# Tuning a minibinder against an archaeal DtxR-type protein

The target is an archaeal HTH dtxR-type domain-containing protein, possibly a single domain of it. Its binding site is a largely helical, hydrophobic surface near the C-terminus, bordered by residues from the N-terminal region.

Target sequence: MRKAKDYLLTIYTLQRKYKVARVRDVANYLGLTKAAVTITVKGLVRRGLVKHERYSYIELTPQGESLAVPLYTSAQRLAAIFRELGMSSAIARSTAEYIVVSAPGNVLSQFLTALEAFKKGG

Starting 69-residue minibinder: SEEERIKTLKRIIENLKVFLKLLKKEAKELKKNGASEKEIRSVKNPYRFLKRFYKSVKKKLKKAKKKAK

This is the structural model for those sequences.
């Protein structure tokens, strides 16, 4: 599940930033080969989470989007907090994305709540 | 309240320990499996940041406990 979450978050993030998500862009973002990304995307297509025709953009299905949007929202919240705590934008983003795709849902929720309180209290 | 601040700091420390352990384990697995330097760095950079933050929060917890006395 973490691998799928990482890809769905990345595809949605790229679409938000550049309007489209291509295999090469996902590969560059994740630090993977285009071949590795293609294999994983085919798996996501079989699971009904994305659509990808050869030589076209990767598109989220409604099901894929329903998984990606909460991940993106949580990652944006967490990255913003990290930036306010003094971290560079690149490190804040990569750290937030890792936590969001790796953490159990209850641990992530507890962490975000505590960090928001910490930010306000210093 | 200071008690609530201490509770918040403890919660952050607990969660950071979980994430640091996961990142360290993943870095070991990536190295063992011959992953690229770029893949390994994608785990090490977050680890270094969270470790620094963890140390900072522990320091704040010590100060908060002294103040509550």
């Amino acid at each position: 599940m973490r691998k799928a979450k990482d890809y769905l978050l990345t595809i949605y993030t790229l679409q938000r930033k550049y309007k489209v998500a291509r295999v090469r862009d996902v590969a560059n973002y994740l630090g993977l080969t285009k071949a590795a990304v293609t294999i994983t995307v085919k798996g996501l297509v079989r699971r009904g989470l994305v659509k990808h025709e050869r030589y076209s953009y990767i598109e989220l299905t409604p099901q894929g989007e329903s998984l990606a949007v909460p991940l993106y929202t949580s990652a944006q919240r967490l990255a913003a907090i990290f930036r306010e705590l003094g971290m560079s934008s690149a490190i804040a983003r990569s750290t937030a994305e890792y936590i969001v795709v790796s953490a159990p849902g209850n641990v992530l929720s507890q962490f975000l709540t505590a960090l928001e309180a910490f930010k306000k209290g210093g | 309240s200071e008690e609530e601040r201490i509770k918040t700091l403890k919660r952050i420390i607990e969660n950071l320990k979980v994430f640091l352990k996961l990142l360290k384990k993943e870095a070991k697995e990536l190295k063992k499996n011959g992953a690229s330097e770029k893949e390994i760095r994608s785990v090490k950079n977050p680890y270094r940041f969270l470790k620094r933050f963890y140390k900072s929060v522990k320091k704040k917890l010590k100060k908060a406990k002294k103040k509550a006395k």

The binder meets this site with two helices. Each mutant is built on and compared with the incumbent, the best design so far. None of these binders has been made or assayed, so structures and outcomes alike are computed.

## Leu22Gln

Q: What does glutamine do in place of leucine in the binder's first helix?

A: Leu22Gln is predicted to be beneficial and is kept. Leucine only grazes target Tyr98, while glutamine also brushes target Ser102 and Pro104. A polar amide may suit this lightly buried spot better.

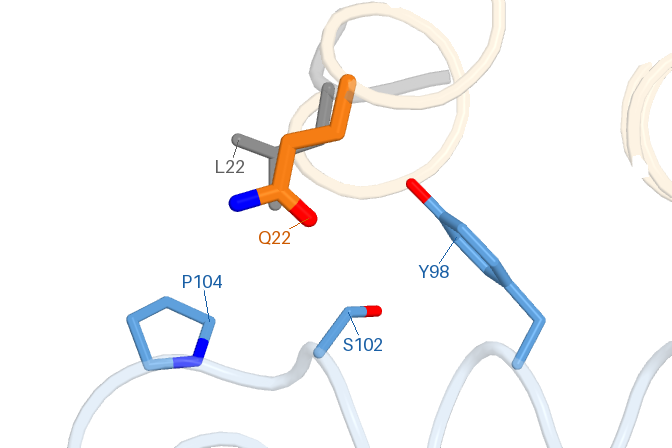
Leu22Gln near target Tyr98, Ser102 and Pro104, with the old side chain gray, the new one orange and target residues blue. Dashes in these pictures mark polar contacts in a single prediction; some don't hold up in repeat predictions, and the text doesn't count them.

## Glu26Ile

Q: How does trading this first-helix glutamate for isoleucine fare?

A: Glu26Ile is predicted to weaken binding, so the incumbent stays. Isoleucine still rests against target Tyr98 but cannot form glutamate's salt bridge with target Arg2. That loss apparently outweighs a new hydrogen bond from binder Gln22 to target Tyr98.

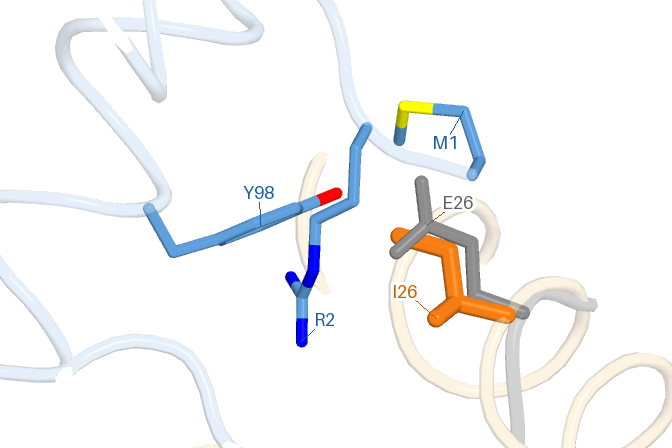
Glu26Ile beside target Met1, Arg2 and Tyr98.

## Asn15Ile

Q: What if isoleucine replaces an asparagine midway along the first helix?

A: Predicted affinity is higher with Asn15Ile, which is carried forward. Isoleucine keeps asparagine's contacts with target Val107 and Phe111 and adds target Gln110. Its branched hydrocarbon probably matches this mostly nonpolar patch better than an amide does.

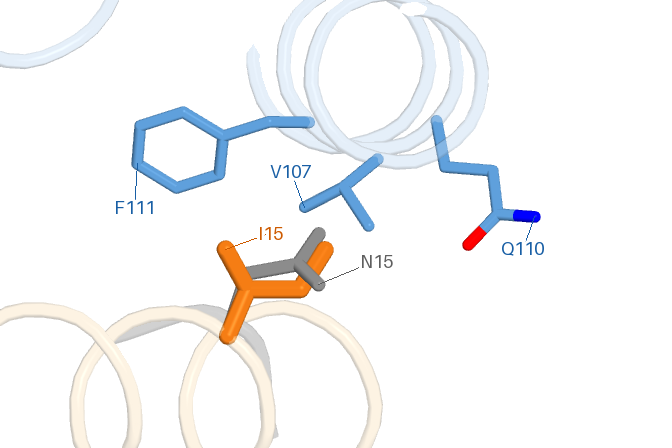
Asn15Ile with target Val107, Gln110 and Phe111.

## Leu50Tyr

Q: What follows when this second-helix leucine becomes tyrosine?

A: Leu50Tyr is predicted to be strongly deleterious and is dropped. Leucine nestles against target Thr95 and Ile99, whereas the mutant cannot be placed reliably on the target. The rigid, hydroxyl-bearing ring may be too large for the space.

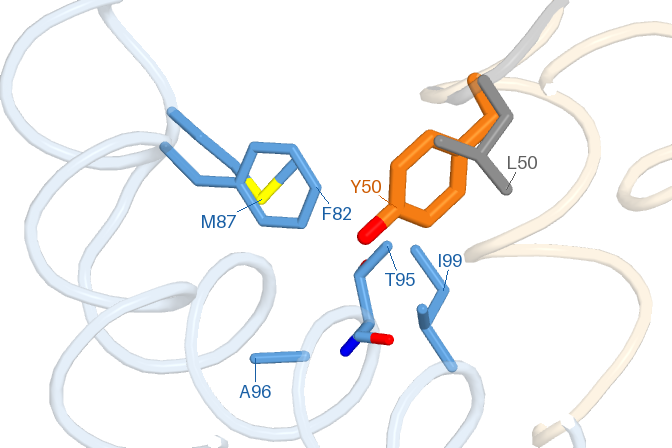
Leu50Tyr overlaid on the earlier design's pose, with target Phe82, Met87, Thr95, Ala96 and Ile99.

## Arg11Gln

Q: How does exchanging a first-helix arginine for uncharged glutamine play out?

A: Arg11Gln is computed to be favorable and joins the incumbent. Contact with target Ala114 remains, but arginine's hydrogen bond to target Gln110 goes, as does one from binder Arg5 to the backbone of target Gly122. These contacts do not explain the gain.

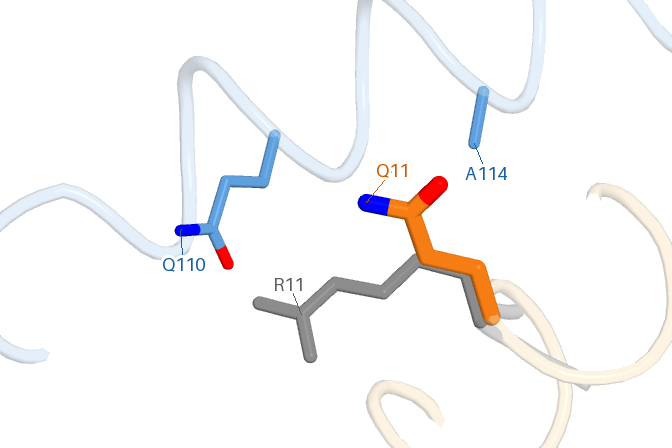
Arg11Gln beside target Gln110 and Ala114.

## Glu26Gln

Q: What happens when binder Glu26 keeps its shape but sheds its charge?

A: Predicted affinity is lower with Glu26Gln, so glutamate stays. Glutamine still hydrogen-bonds to target Tyr98 but loses the salt bridge with target Arg2, and binder Gln22 loses its own bond to that tyrosine. Both replacements at position 26 suggest that the negative charge matters.

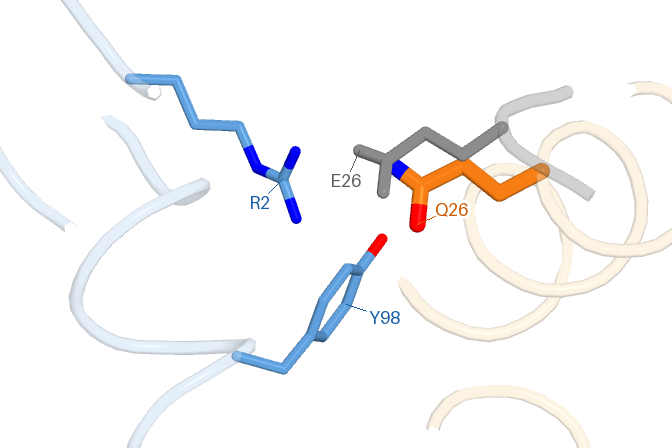
Glu26Gln with target Arg2 and Tyr98.

## Phe19Leu

Q: How does leucine compare with phenylalanine in the first helix?

A: Phe19Leu is computed to be unfavorable and is set aside. The ring spans target Ile99, Ala103 and Val107, while leucine meets target Ile99 and Phe111. Binder Gln22, Phe49 and Leu50 also shift their contacts. The smaller side chain probably fills this hydrophobic area less completely.

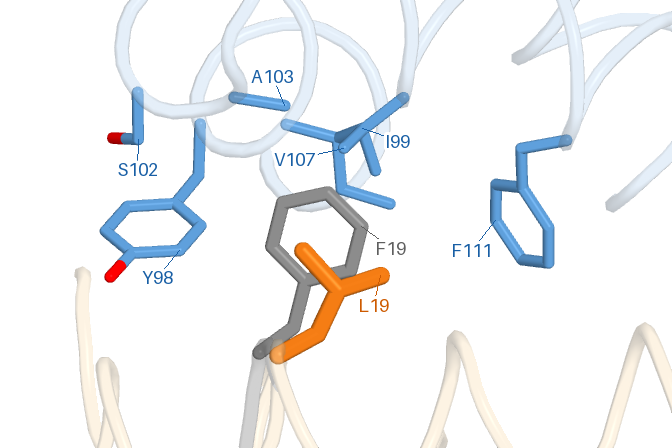
Phe19Leu among target Ile99, Ala103, Val107 and Phe111.

## Gln22Thr

Q: What does threonine, another polar residue, do at binder position 22?

A: Gln22Thr is predicted to weaken binding, and glutamine remains. In the current incumbent, glutamine hydrogen-bonds to target Tyr98, which threonine merely skims. Polarity alone seems insufficient without the length to reach a partner.

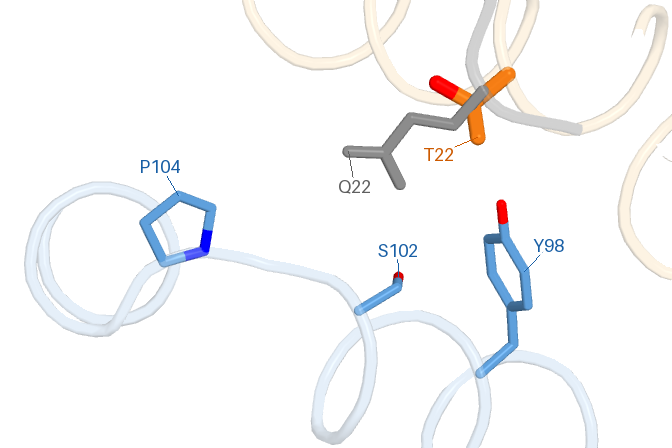
Gln22Thr near target Tyr98, Ser102 and Pro104.

## Phe49Tyr

Q: What comes of adding a hydroxyl to this second-helix ring?

A: Phe49Tyr is predicted to be deleterious and is not kept. Phenylalanine sits among target Phe82, Met87, Ile91, Ala92 and Thr95, and tyrosine retains only the methionine. Burying a hydroxyl without a partner is costly, which may push the ring out of this pocket.

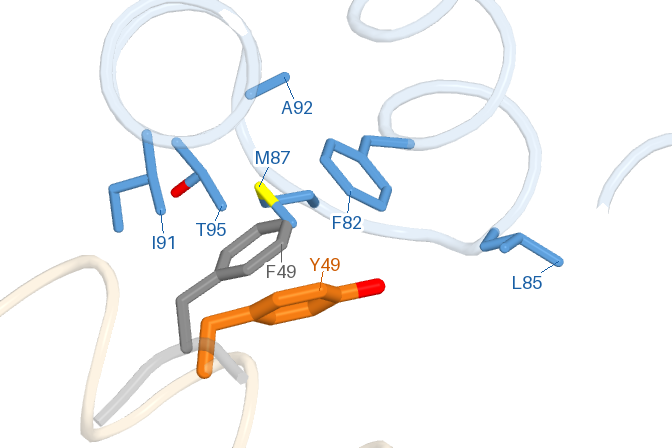
Phe49Tyr among target Phe82, Met87, Ile91, Ala92 and Thr95.

## Phe49Arg

Q: And what about arginine at the same position?

A: Phe49Arg is computed to be highly unfavorable, leaving the incumbent in place. No dependable bound arrangement emerges, so arginine's contacts are unknown. A charged group is presumably a poor match for the largely nonpolar pocket that phenylalanine occupies.

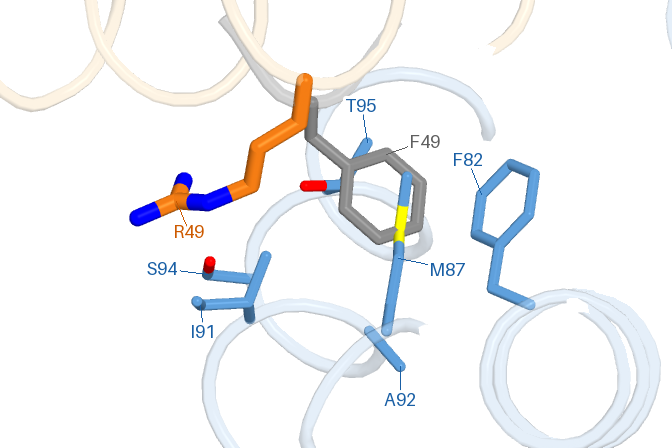
Phe49Arg with target Phe82, Met87, Ile91 and Thr95.

## Leu50Met

Q: How does flexible methionine fare in place of binder Leu50?

A: Leu50Met lowers predicted affinity, so leucine stays. Both side chains touch target Thr95 and Ile99, which leaves the difference unexplained locally. The cost may be indirect, since binder Gln22 loses its hydrogen bond to target Tyr98 and binder Phe49 parts from target Ile91.

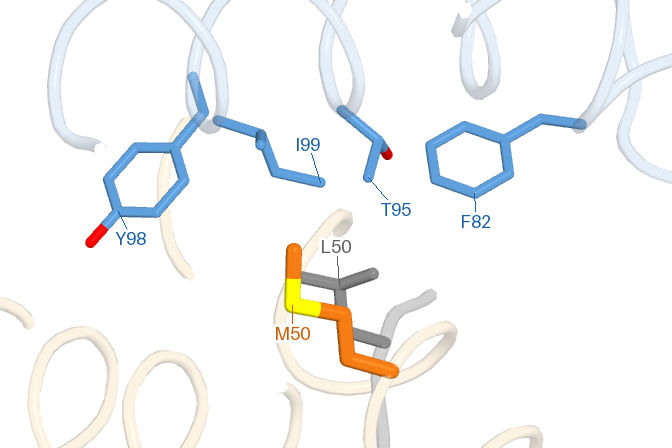
Leu50Met beside target Phe82, Thr95, Tyr98 and Ile99.

## Ile15Leu

Q: What results from swapping binder Ile15 for its isomer?

A: Ile15Leu is predicted to weaken binding greatly and is discarded. Leucine keeps target Gln110 and Phe111 but loses target Val107, as does binder Phe19. Contacts of binder Phe49 and Leu50 shift too. With size and hydrophobicity nearly equal, the position of the branch appears to matter.

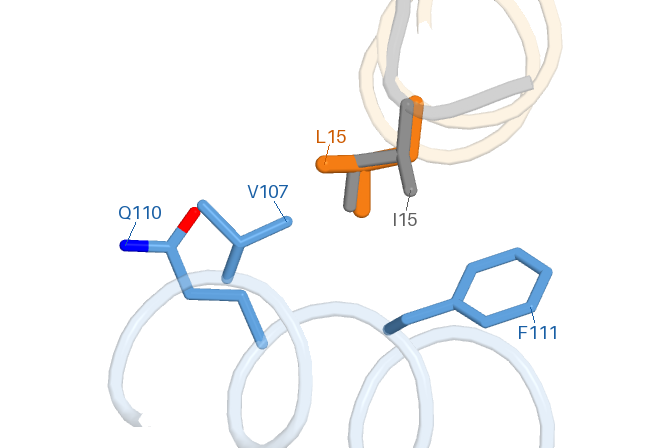
Ile15Leu with target Val107, Gln110 and Phe111.

## Gln11Thr and Leu16Phe

Q: What do threonine and phenylalanine do together in the first helix?

A: Gln11Thr with Leu16Phe is predicted to be strongly deleterious, and neither is kept. In the incumbent, binder Gln11 touches target Ala114 and binder Leu16 touches target Phe111; the mutant's placement is uncertain. The ring might crowd the interface, or threonine might destabilize the helix, but their effects cannot be separated.

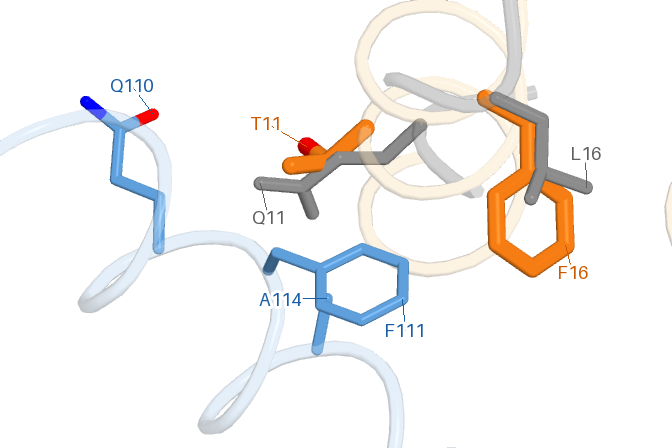
Gln11Thr and Leu16Phe near target Gln110, Phe111 and Ala114.

## Leu9Arg and Phe53Leu

Q: What happens with arginine in the first helix and leucine in the second?

A: Leu9Arg with Phe53Leu is predicted to strengthen binding, and this mutant becomes the incumbent. Arginine preserves contact with target Phe118 and adds a hydrogen bond to the backbone of target Gly122. Binder position 53 moves from target Leu85, Leu115 and Phe118 to target Phe82 and Met87, while binder Val57 now meets target Phe118. The new bond, the repacking or both could be responsible.

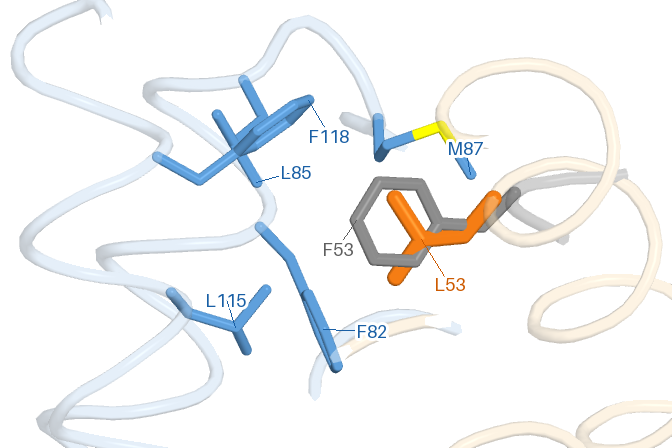
Phe53Leu among target Phe82, Leu85, Met87, Leu115 and Phe118.

## Arg5Asn and Phe19Leu

Q: How does leucine at position 19 fare alongside asparagine near the binder's N-terminus?

A: Predicted affinity is far lower with Arg5Asn and Phe19Leu, so the incumbent stands. Arginine hydrogen-bonds to the backbone of target Gly121 and touches target Gly122, whereas asparagine finds no lasting contact. Leucine again gives up target Ala103 and Val107. Phe19Leu alone is unfavorable in an earlier incumbent, so it probably contributes, but each change's share is unknown.

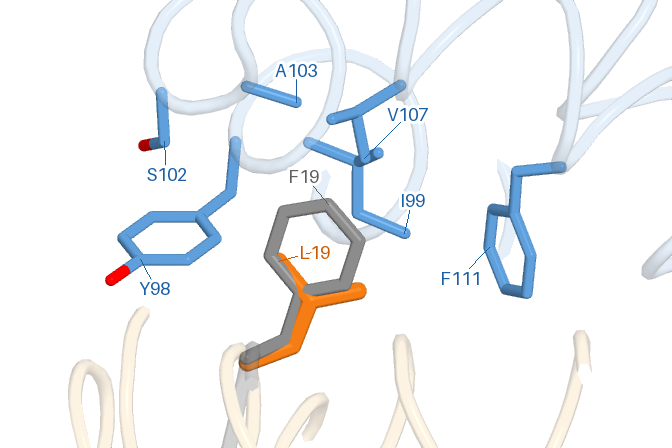
Phe19Leu with target Ile99, Ala103, Val107 and Phe111.

## Val57Phe

Q: What does a larger side chain do late in the second helix?

A: Val57Phe is predicted to be neutral, and valine stays. The ring keeps target Phe118 and adds target Leu85. Meanwhile, binder Thr8 leaves target Ala114 and binder Lys38 loses a hydrogen bond to the backbone of target Asn28, so gains and losses may cancel.

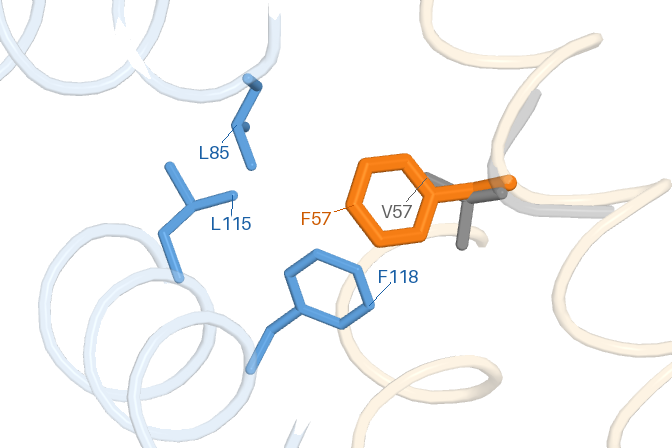
Val57Phe beside target Leu85, Leu115 and Phe118.

## Pro46Val

Q: What if valine replaces the second helix's proline?

A: Pro46Val leaves predicted affinity about the same and is not adopted. Valine keeps target Thr95 and adds target Tyr98, while binder Phe19 loses target Val107. Either compact, nonpolar residue seems acceptable here.

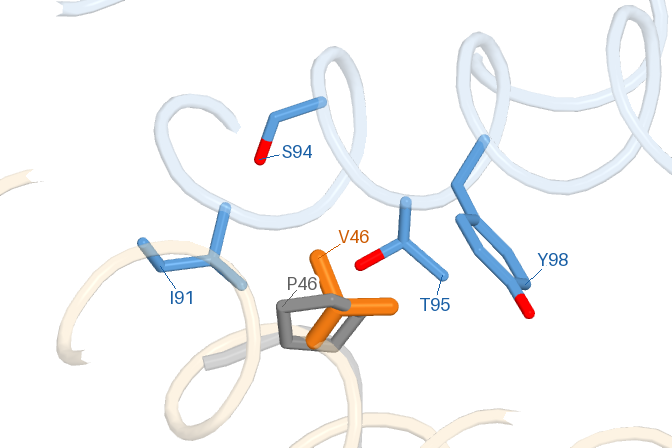
Pro46Val near target Ile91, Ser94, Thr95 and Tyr98.

## Arg5Ala and Leu53Pro

Q: How do alanine in the first helix and proline in the second fare together?

A: Arg5Ala with Leu53Pro is computed to be highly unfavorable and is rejected. Alanine still touches target Gly122 but lacks arginine's bond to target Gly121. Proline loses leucine's hold on target Phe82 and Met87, and binder Gln22 and Glu26 lose their bonds to target Tyr98. A mid-helix proline may distort the binder, though neither change is examined alone.

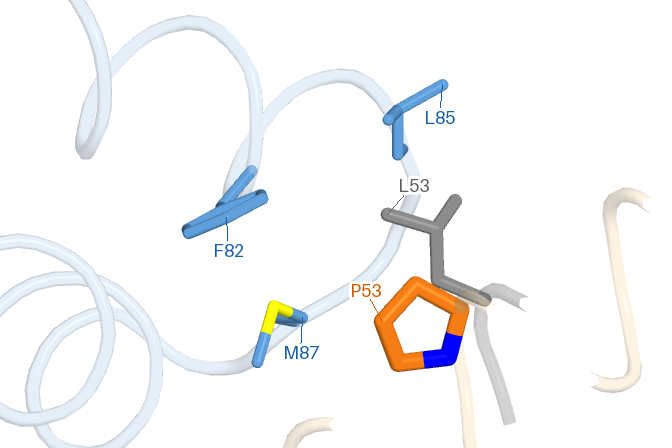
Leu53Pro with target Phe82, Leu85 and Met87.

## Thr8Ile

Q: What comes of making this first-helix threonine an isoleucine?

A: Thr8Ile is predicted to be neutral, so threonine remains. Both residues lie against target Phe118, and isoleucine exchanges target Ala114 for Ala117. This looks like an even trade between small nonpolar contacts.

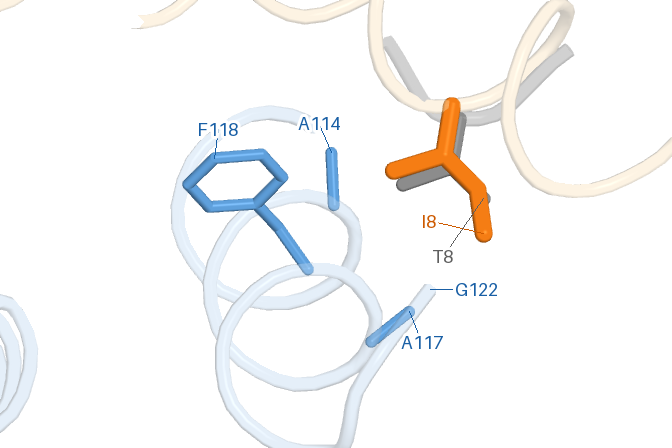
Thr8Ile beside target Ala114, Ala117, Phe118 and Gly122.

## The resulting design

The best design overall carries Leu9Arg, Arg11Gln, Asn15Ile, Leu22Gln and Phe53Leu. It is computed to be far more favorable than the start, and its interface is modelled with confidence.

Final sequence: SEEERIKTRKQIIEILKVFLKQLKKEAKELKKNGASEKEIRSVKNPYRFLKRLYKSVKKKLKKAKKKAK

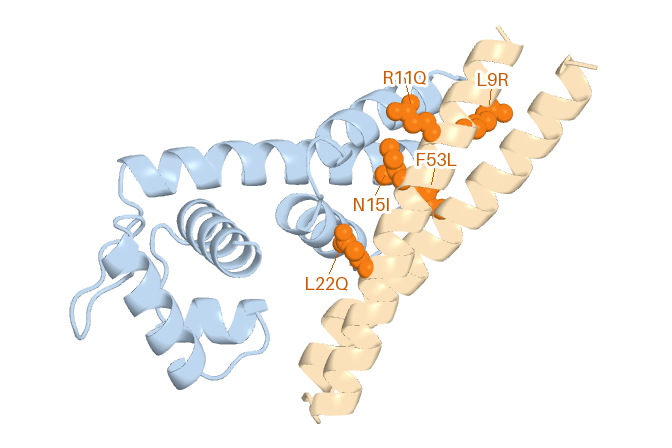
The whole final complex, with the target pale blue, the binder pale orange and side chains that differ from the start as orange spheres.

## What this target wants

The predictions favor a closely fitted hydrophobic core. On the binder's first helix, that means β-branched Ile15 and aromatic Phe19 over the surface around target Val107 and Phe111, supported by binder Ile12 and Leu16. On the second, it means Phe49 in the pocket around target Met87 and Ile91, and Leu50 against target Thr95 and Ile99.

At the rim, they favor polar side chains that reach their partners: binder Glu26 for target Arg2, binder Gln22 for target Tyr98, and possibly binder Arg5 and Arg9 for the target's C-terminal backbone. Binder Arg9 and Leu53 are supported only as a pair. Glutamine is preferred to arginine at binder position 11, while positions 8, 46 and 57 tolerate the nonpolar changes tried.

The predictions disfavor a hydroxyl or positive charge at binder position 49, tyrosine or methionine at 50, leucine at 15 or 19, a shorter side chain at 22 and loss of the charge at 26. Proline at 53 and phenylalanine at 16 are also suspect, although each appears only alongside another change.